# Side-chain changes in a nanobody designed against XisI

Target, the XisI protein from Cyanobacteriota: MDSLERYKQIVMDLLNDYANIPIANEIDIHNEVLFDNTHNRYILLSLGWSKGQRIHHIVMHIDIIDGQVWIQANNTDRLIAEELVEIGIPAKDIVLGLQSPEVRPHTGYGDSHASQQHTPLSA

Starting nanobody: EVQLVESGGRLVRTGGSLRLSCAASGRTSSILGTGWFRQAPGKEREVVAAIGARFGLTWHADFVKGRFTISRDNAKNTVYLQMNSLKPEDTAVYYCAARDTAADIDDYDYWGQGTQVTVSS

This is the structural model for those sequences.
Amino acid sequence: MDSLERYKQIVMDLLNDYANIPIANEIDIHNEVLFDNTHNRYILLSLGWSKGQRIHHIVMHIDIIDGQVWIQANNTDRLIAEELVEIGIPAKDIVLGLQSPEVRPHTGYGDSHASQQHTPLSA
Amino acid sequence: EVQLVESGGRLVRTGGSLRLSCAASGRTSSILGTGWFRQAPGKEREVVAAIGARFGLTWHADFVKGRFTISRDNAKNTVYLQMNSLKPEDTAVYYCAARDTAADIDDYDYWGQGTQVTVSS
């Protein structure tokens, strides 16, 4: 079984599931996913207008680097690392990119393979 | 400590629909996730779909996307696989599996005995 292809599918499904949740009382705001399967970059954006204010921000940003799923941003109250473990991504293959390298060894999730032998494509 | 019982497998025609059930008993509070697997004769077992026990995130293999849907009923400790638009290549024994460890999607601790699905032309 190709774990990279499974991880890509899981990440895209996660972001799509979130994107399909209606934003209550905000008819001019929508979620948009941007998937780059060439470089394995997965982004969920929220954009539009609310009460005359421009809304444009990253909701979730997940990369896959050297077989590890990097959570680079999570601006939700969802525990997406735990969700990924529940769906079958081992904790060692999840890297909390939104935490400093000094914190990561203490989280119970993986450390970068780059800290072992690999360099991340981008941070 | 966890027992899983599949049901619902039968013979159906191409294009038909079928719902499989996986009832869990025993130490069900320890389950982190549940999945459906299938194995056709002469082939390796392959994961079909998975669902997380607490958060309910789902995953479906590409070969079944748009046709199969995993779901759960926590009150009954039961996980379902709704199978639509069935094709002859879906013919297999379908297994329910559960895990209580943080492991790969392919690495499950408890297995049902399987239920046969046969799709005829």

The site comprised two helical stretches of the target, Arg6 to Asp17 and the acidic region around Glu83 and Glu86, together with Met1 and the loop from Gly88 to Pro90. The binder's CDR2 lay against the glutamates and a nonpolar patch of Ile10, Leu14 and Ile87, while CDR3 reached Arg6, Val85, Glu86 and the loop. Residues are numbered sequentially along each chain, not by an antibody scheme.

All structures and binding outcomes were predicted by computation rather than measured. Each design was made from, and compared with, the best one so far, called the incumbent.

Design 1. F55V/T58M altered two CDR2 residues: Phe55 lay against target Leu79, Glu82, Glu83 and Glu86, while Thr58 grazed Asp13 and Ile87. Predicted binding deteriorated sharply, and the starting design stayed. The variant could not be placed reliably on the target. Losing the broad aromatic ring may have mattered, but the pair did not separate the two effects.

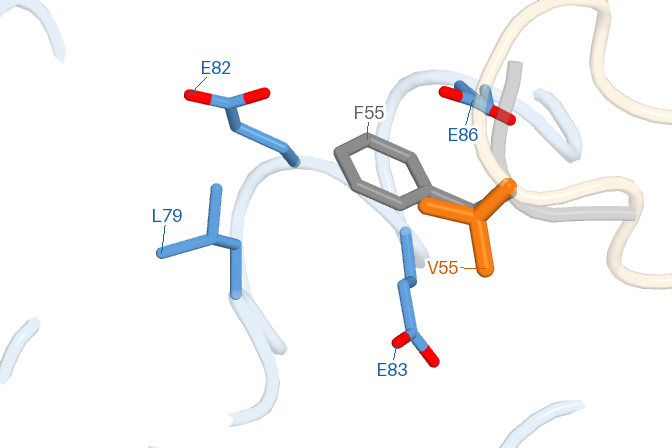
F55V beside target Leu79, Glu82, Glu83 and Glu86, with the old side chain in gray, the new one in orange and target residues in blue. Throughout, dashed lines are the polar contacts of just the one model drawn; the text follows the consensus of the predictions, so the two can differ.

Design 2. T58L changed only the threonine that brushed target Asp13 and Ile87. The variant lost much of its predicted affinity and was dropped. No dependable pose emerged. Since its contact was so light, the small, β-branched threonine may have served mainly to shape CDR2.

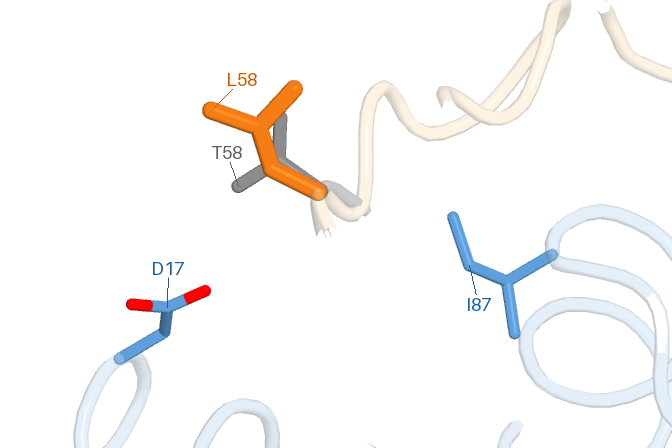
T58L with target Asp17 and Ile87.

Design 3. G52Y/L57N replaced Gly52, which just reached target Glu86 and Ile87, and Leu57, which rested on Leu14, Glu83 and Ile87. The pair severely compromised modelled affinity and left the pose uncertain. Tyrosine probably crowded a tight space, and polar asparagine would suit the nonpolar patch poorly; either could have been responsible.

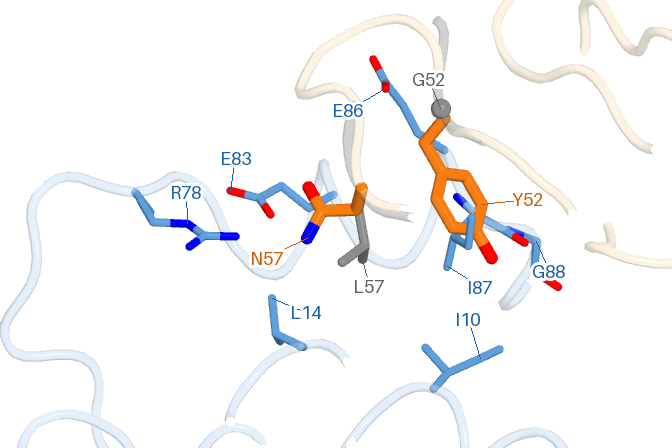
G52Y/L57N laid onto the incumbent's pose, among target residues including Leu14, Glu83, Glu86 and Ile87.

Design 4. A103S/D104Y changed CDR3, where Ala103 skimmed target Gly88, Ile89 and Pro90, and Asp104 formed a salt bridge with Arg6 and leaned on Pro90. Predicted binding remained comparable, and the incumbent stayed. The binder adopted a different pose, in which neither new residue made steady contact, so the result said little about tyrosine's fit in the original arrangement.

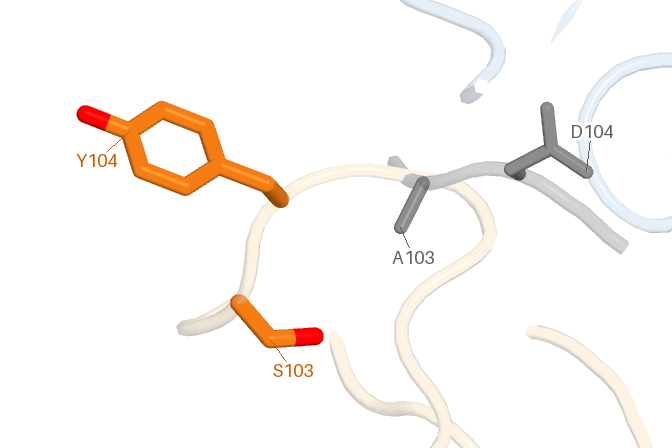
A103S/D104Y, with the old binder laid onto the variant's pose.

Design 5. I51L exchanged a CDR2 isoleucine, in marginal contact with target Ile87, for its isomer. The variant lost predicted affinity and was set aside. With no reliable pose, contacts could not explain the loss, although moving the side-chain branch may have disturbed packing within the binder.

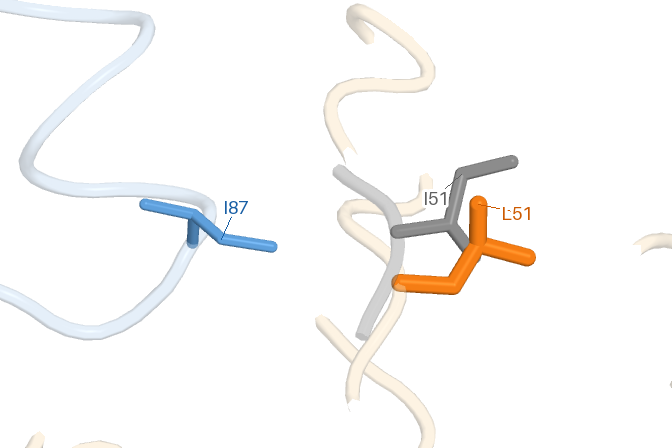
I51L beside target Ile87.

Design 6. A102S/A103M enlarged two CDR3 alanines, the first lightly touching target Val85 and Pro90, the second Gly88 through Pro90. The changes greatly reduced computed affinity, and no convincing complex was obtained. Extra bulk or polarity beside the target's loop was a possible cause, though neither change was tested alone.

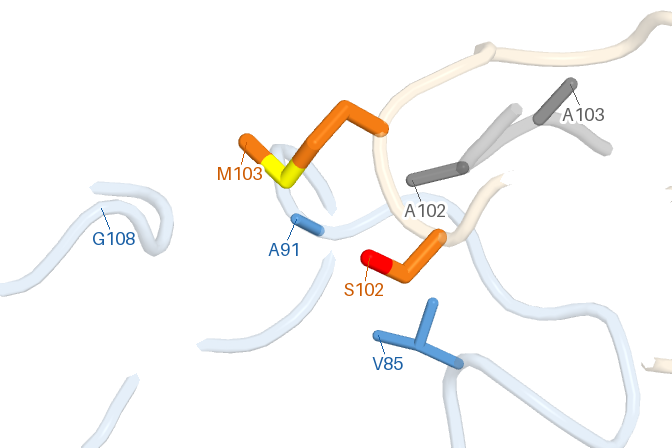
A102S/A103M with target Val85, Ala91 and Gly108.

Design 7. F55V, now alone, removed the ring that covered target Leu79, Glu82, Glu83 and Glu86. Predicted binding deteriorated sharply, and the pose was again unresolved. Valine was therefore enough to cause a loss like that in design 1. It presumably lacked the ring's reach and offered no polar group in compensation.

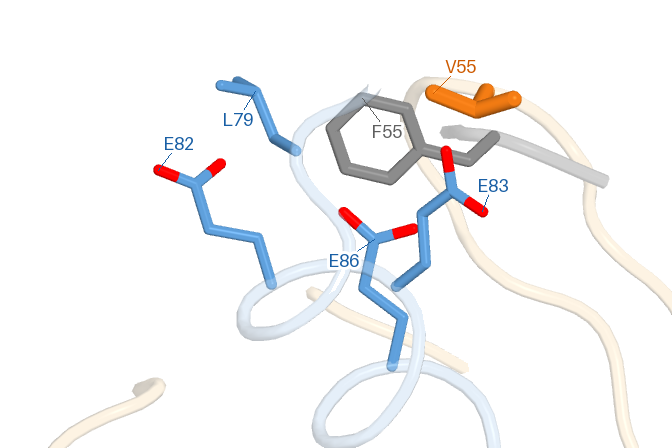
F55V with target Leu79, Glu82, Glu83 and Glu86.

Design 8. F55S/T101R replaced the same phenylalanine along with CDR3 Thr101, which had no steady target contact. The variant gained predicted affinity and became the incumbent. Ser55 packed against target Glu83, kept the position's backbone hydrogen bond to Glu86 and added another hydrogen bond to that residue; Arg101 found no lasting partner. Elsewhere, binder Ala53 and Arg99 lost their bonds to Glu86 and Val85, respectively, and Trp59 stopped packing against Gln9. A hydroxyl suits a carboxylate, and added positive charge may suit an acidic site, so either change could have contributed.

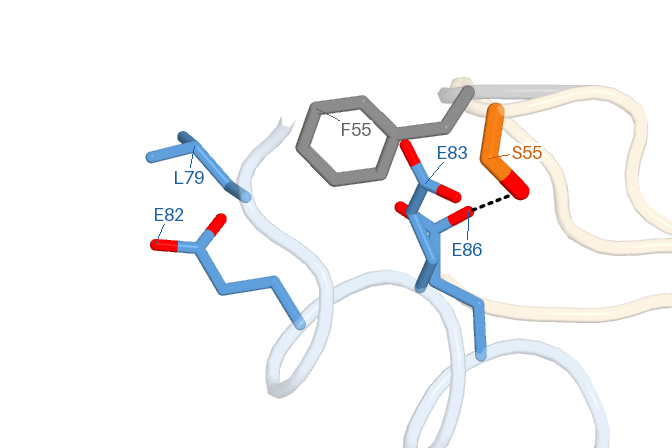
F55S with target Leu79, Glu82, Glu83 and Glu86.

Design 9. A53Y/S55K put large side chains in place of Ala53, now only grazing target Glu86, and Ser55, hydrogen-bonded to it. The pair severely compromised predicted affinity and gave no trustworthy pose. Despite its complementary charge, lysine may have been unable to reproduce serine's short-range bond, or tyrosine may not have fitted.

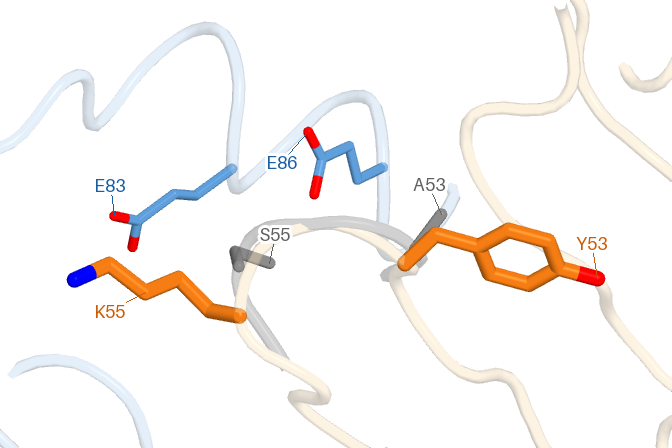
A53Y/S55K beside target Glu83 and Glu86.

Design 10. A103G removed the methyl group of the alanine that skimmed target Gly88, Ile89 and Pro90. Modelled binding improved, and the change was carried forward. Gly103 touched the same residues lightly and also brushed Val85. The contacts changed little, but glycine's small size and backbone freedom may have helped CDR3 settle against the target.

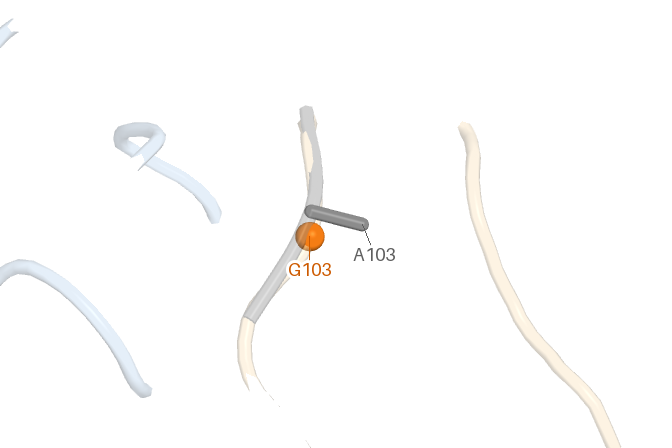
A103G in the binder's CDR3.

Design 11. G52A added a methyl group to the glycine that lightly touched target Glu86 and Ile87. The variant lost predicted affinity and was not kept. Ala52 packed against both residues, but binder Ser55 lost its hydrogen bonds to Glu86. Even a methyl apparently displaced CDR2, consistent with the crowding proposed for tyrosine in design 3.

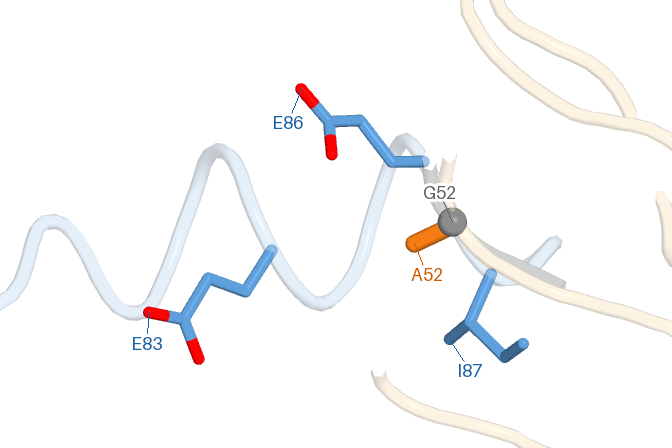
G52A with target Glu83, Glu86 and Ile87.

Design 12. R54K/D104T altered salt-bridging residues in both loops: Arg54 paired with target Glu82 and Glu86, and Asp104 with Arg6. The changes greatly weakened predicted affinity, leaving no well-defined pose. Lysine retained the charge without arginine's hydrogen-bonding geometry, while threonine gave up the charge altogether. Their shares in the loss remained unknown.

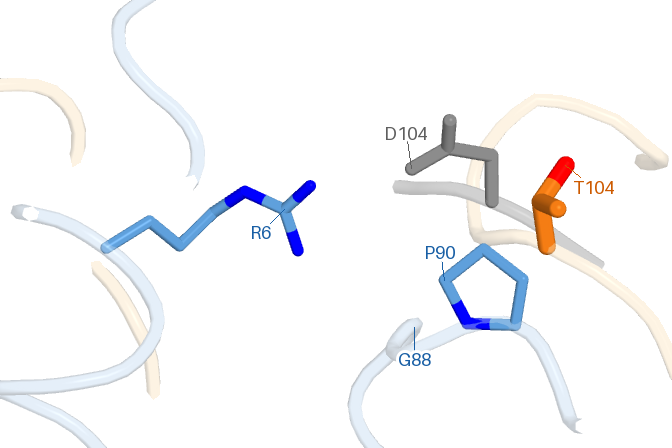
D104T laid onto the incumbent's pose, with target Arg6, Gly88 and Pro90.

Design 13. Y108M replaced a CDR3 tyrosine that had no persistent contact with the target. Predicted binding improved, making this design the incumbent. Met108 made no steady contact either, but binder Ala53 regained its backbone hydrogen bond to target Glu86. The effect was presumably indirect, perhaps through the way the loops packed together.

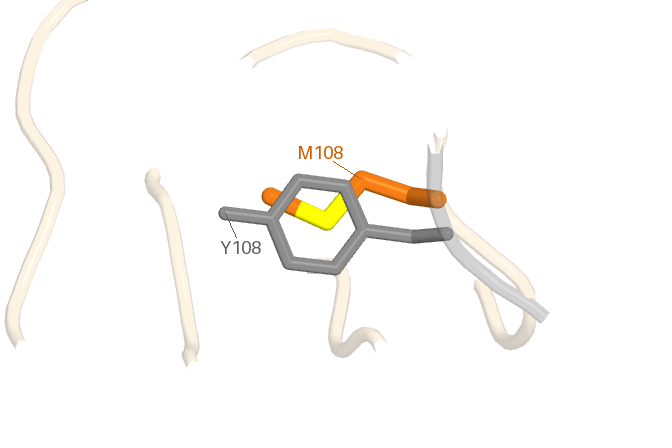
Y108M in the binder's CDR3.

Design 14. R99S shortened the CDR3 arginine that hydrogen-bonded to the backbone of target Val85 and Glu86. The variant lost much of its computed affinity. Ser99 made no stable contact, and both the Ala53 bond to target Glu86 and the Asp104 bridge to target Arg6 disappeared. Binder Trp59, Lys65 and Ile105 gained contacts with Gln9, Asp13 and Gly88, respectively, without making up the loss. Arginine's reach seemed to hold both loops in position.

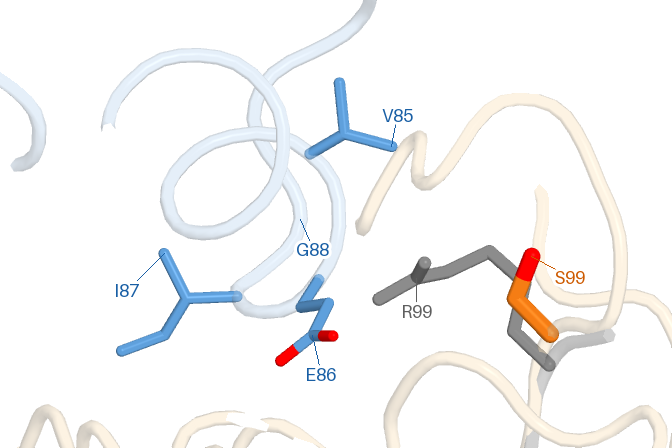
R99S with target Val85, Glu86, Ile87 and Gly88.

Design 15. A53K placed a positive charge at Ala53, whose backbone bonded to target Glu86. The change left predicted affinity about the same, and the incumbent stayed. Lys53 merely brushed Glu86 and formed no salt bridge, suggesting that a nearby opposite charge was not sufficient without suitable geometry.

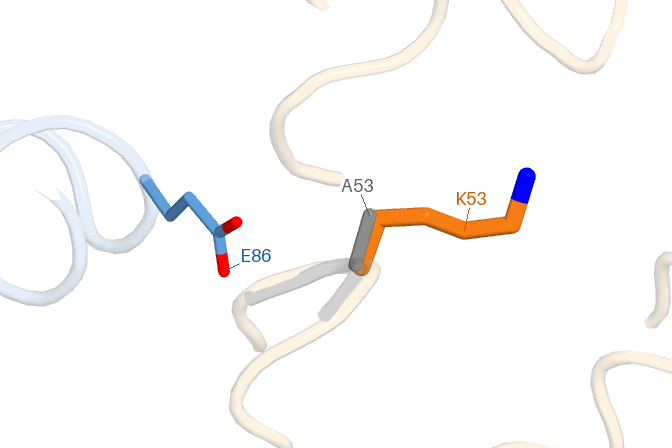
A53K beside target Glu86.

Design 16. R54D reversed the charge of Arg54, which in this incumbent lay against target Glu86 and made a backbone hydrogen bond to it. Predicted binding deteriorated sharply. Asp54 kept the bond but brought its carboxylate close to that of Glu86. Repulsion probably outweighed a hydrogen bond gained between binder Trp59 and target Gln9.

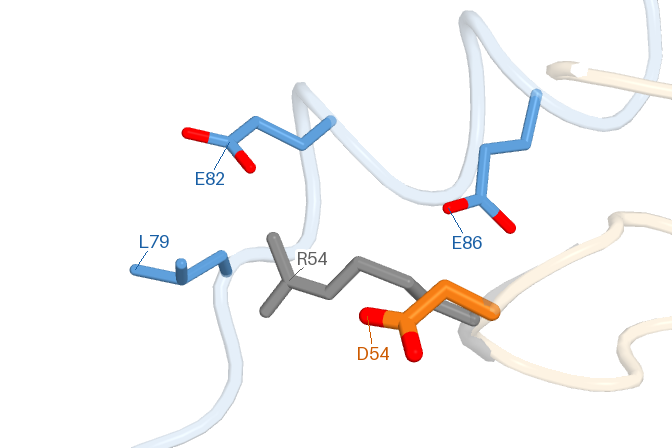
R54D with target Leu79, Glu82 and Glu86.

Design 17. D104W replaced the aspartate that paired with target Arg6 and rested on Pro90. The variant suffered a large loss of modelled affinity. Trp104 packed against target Ser3, Tyr7 and Pro90, and binder Trp59 gained a bond to Gln9, but the salt bridge was gone. Broader packing was apparently a poor substitute for the charge pair here.

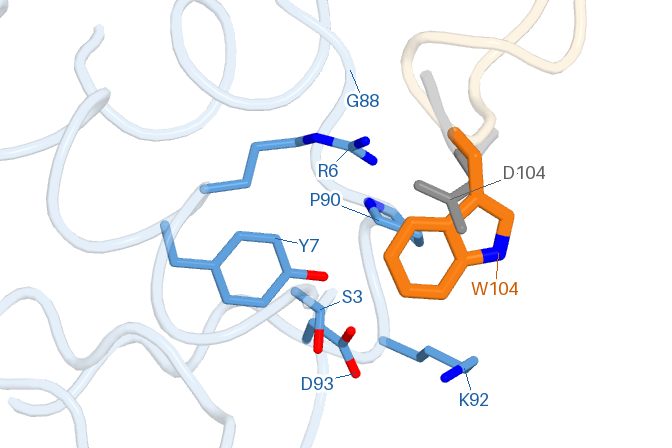
D104W among target residues including Ser3, Arg6, Tyr7 and Pro90.

Design 18. R99K substituted another basic residue for the arginine bonded to the backbone of target Val85 and Glu86. The change severely compromised predicted affinity. Lys99 bonded only to Val85. Binder Ile105 gained packing against Gly88, but Ala53 and Asp104 lost their links to Glu86 and Arg6, as in design 14. The position seemed to need arginine's forked guanidinium group, which can span neighboring carbonyls, as well as positive charge.

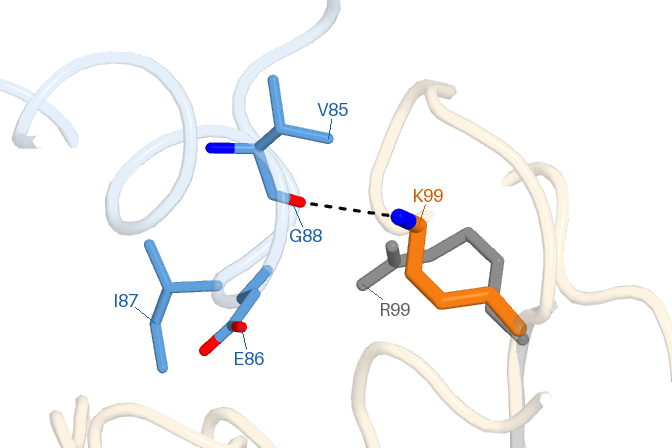
R99K with target Val85, Glu86, Ile87 and Gly88.

The best design overall was design 13, which carried F55S/T101R/A103G/Y108M. It was predicted to bind far better than the start, and its interface was modelled with confidence.

Final nanobody: EVQLVESGGRLVRTGGSLRLSCAASGRTSSILGTGWFRQAPGKEREVVAAIGARSGLTWHADFVKGRFTISRDNAKNTVYLQMNSLKPEDTAVYYCAARDRAGDIDDMDYWGQGTQVTVSS

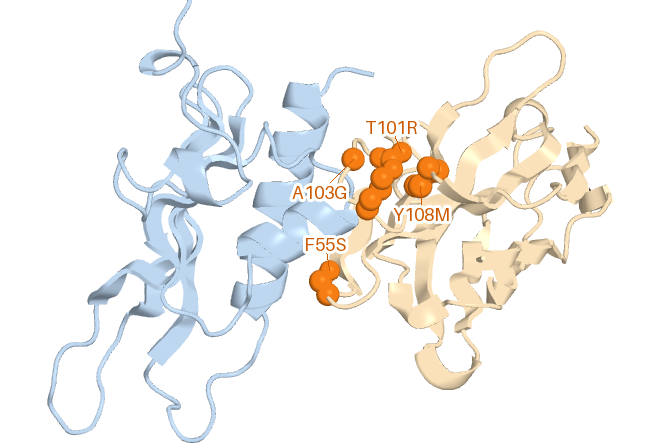
The whole final complex, with the target in pale blue, the binder in pale orange and the side chains that differ from the start as orange spheres.

The predictions favored a binder organized around target Glu86. The backbones of binder residues 53 to 55 hydrogen-bonded to it, Ser55 added a hydroxyl (introduced together with Arg101), and Arg99 held the backbone of Val85 and Glu86. Arginine suited binder position 54 beside the glutamates, and aspartate suited position 104 opposite target Arg6. Binder Leu57 and Trp59 covered the nonpolar patch, while Ile105 lay against Arg6 and bonded to the Gly88 backbone, although none of these three was changed alone. Glycine was preferred at binder positions 52 and 103, and methionine over tyrosine at 108, outside the contact surface.

The predictions disfavored added bulk at binder position 52, negative charge at 54, valine at 55, tryptophan at 104, and serine or even lysine at 99. They also disfavored leucine in place of the lightly contacting Ile51 and Thr58. Extra packing did not pay when it cost the hydrogen bonds to target Glu86 or the salt bridge to target Arg6.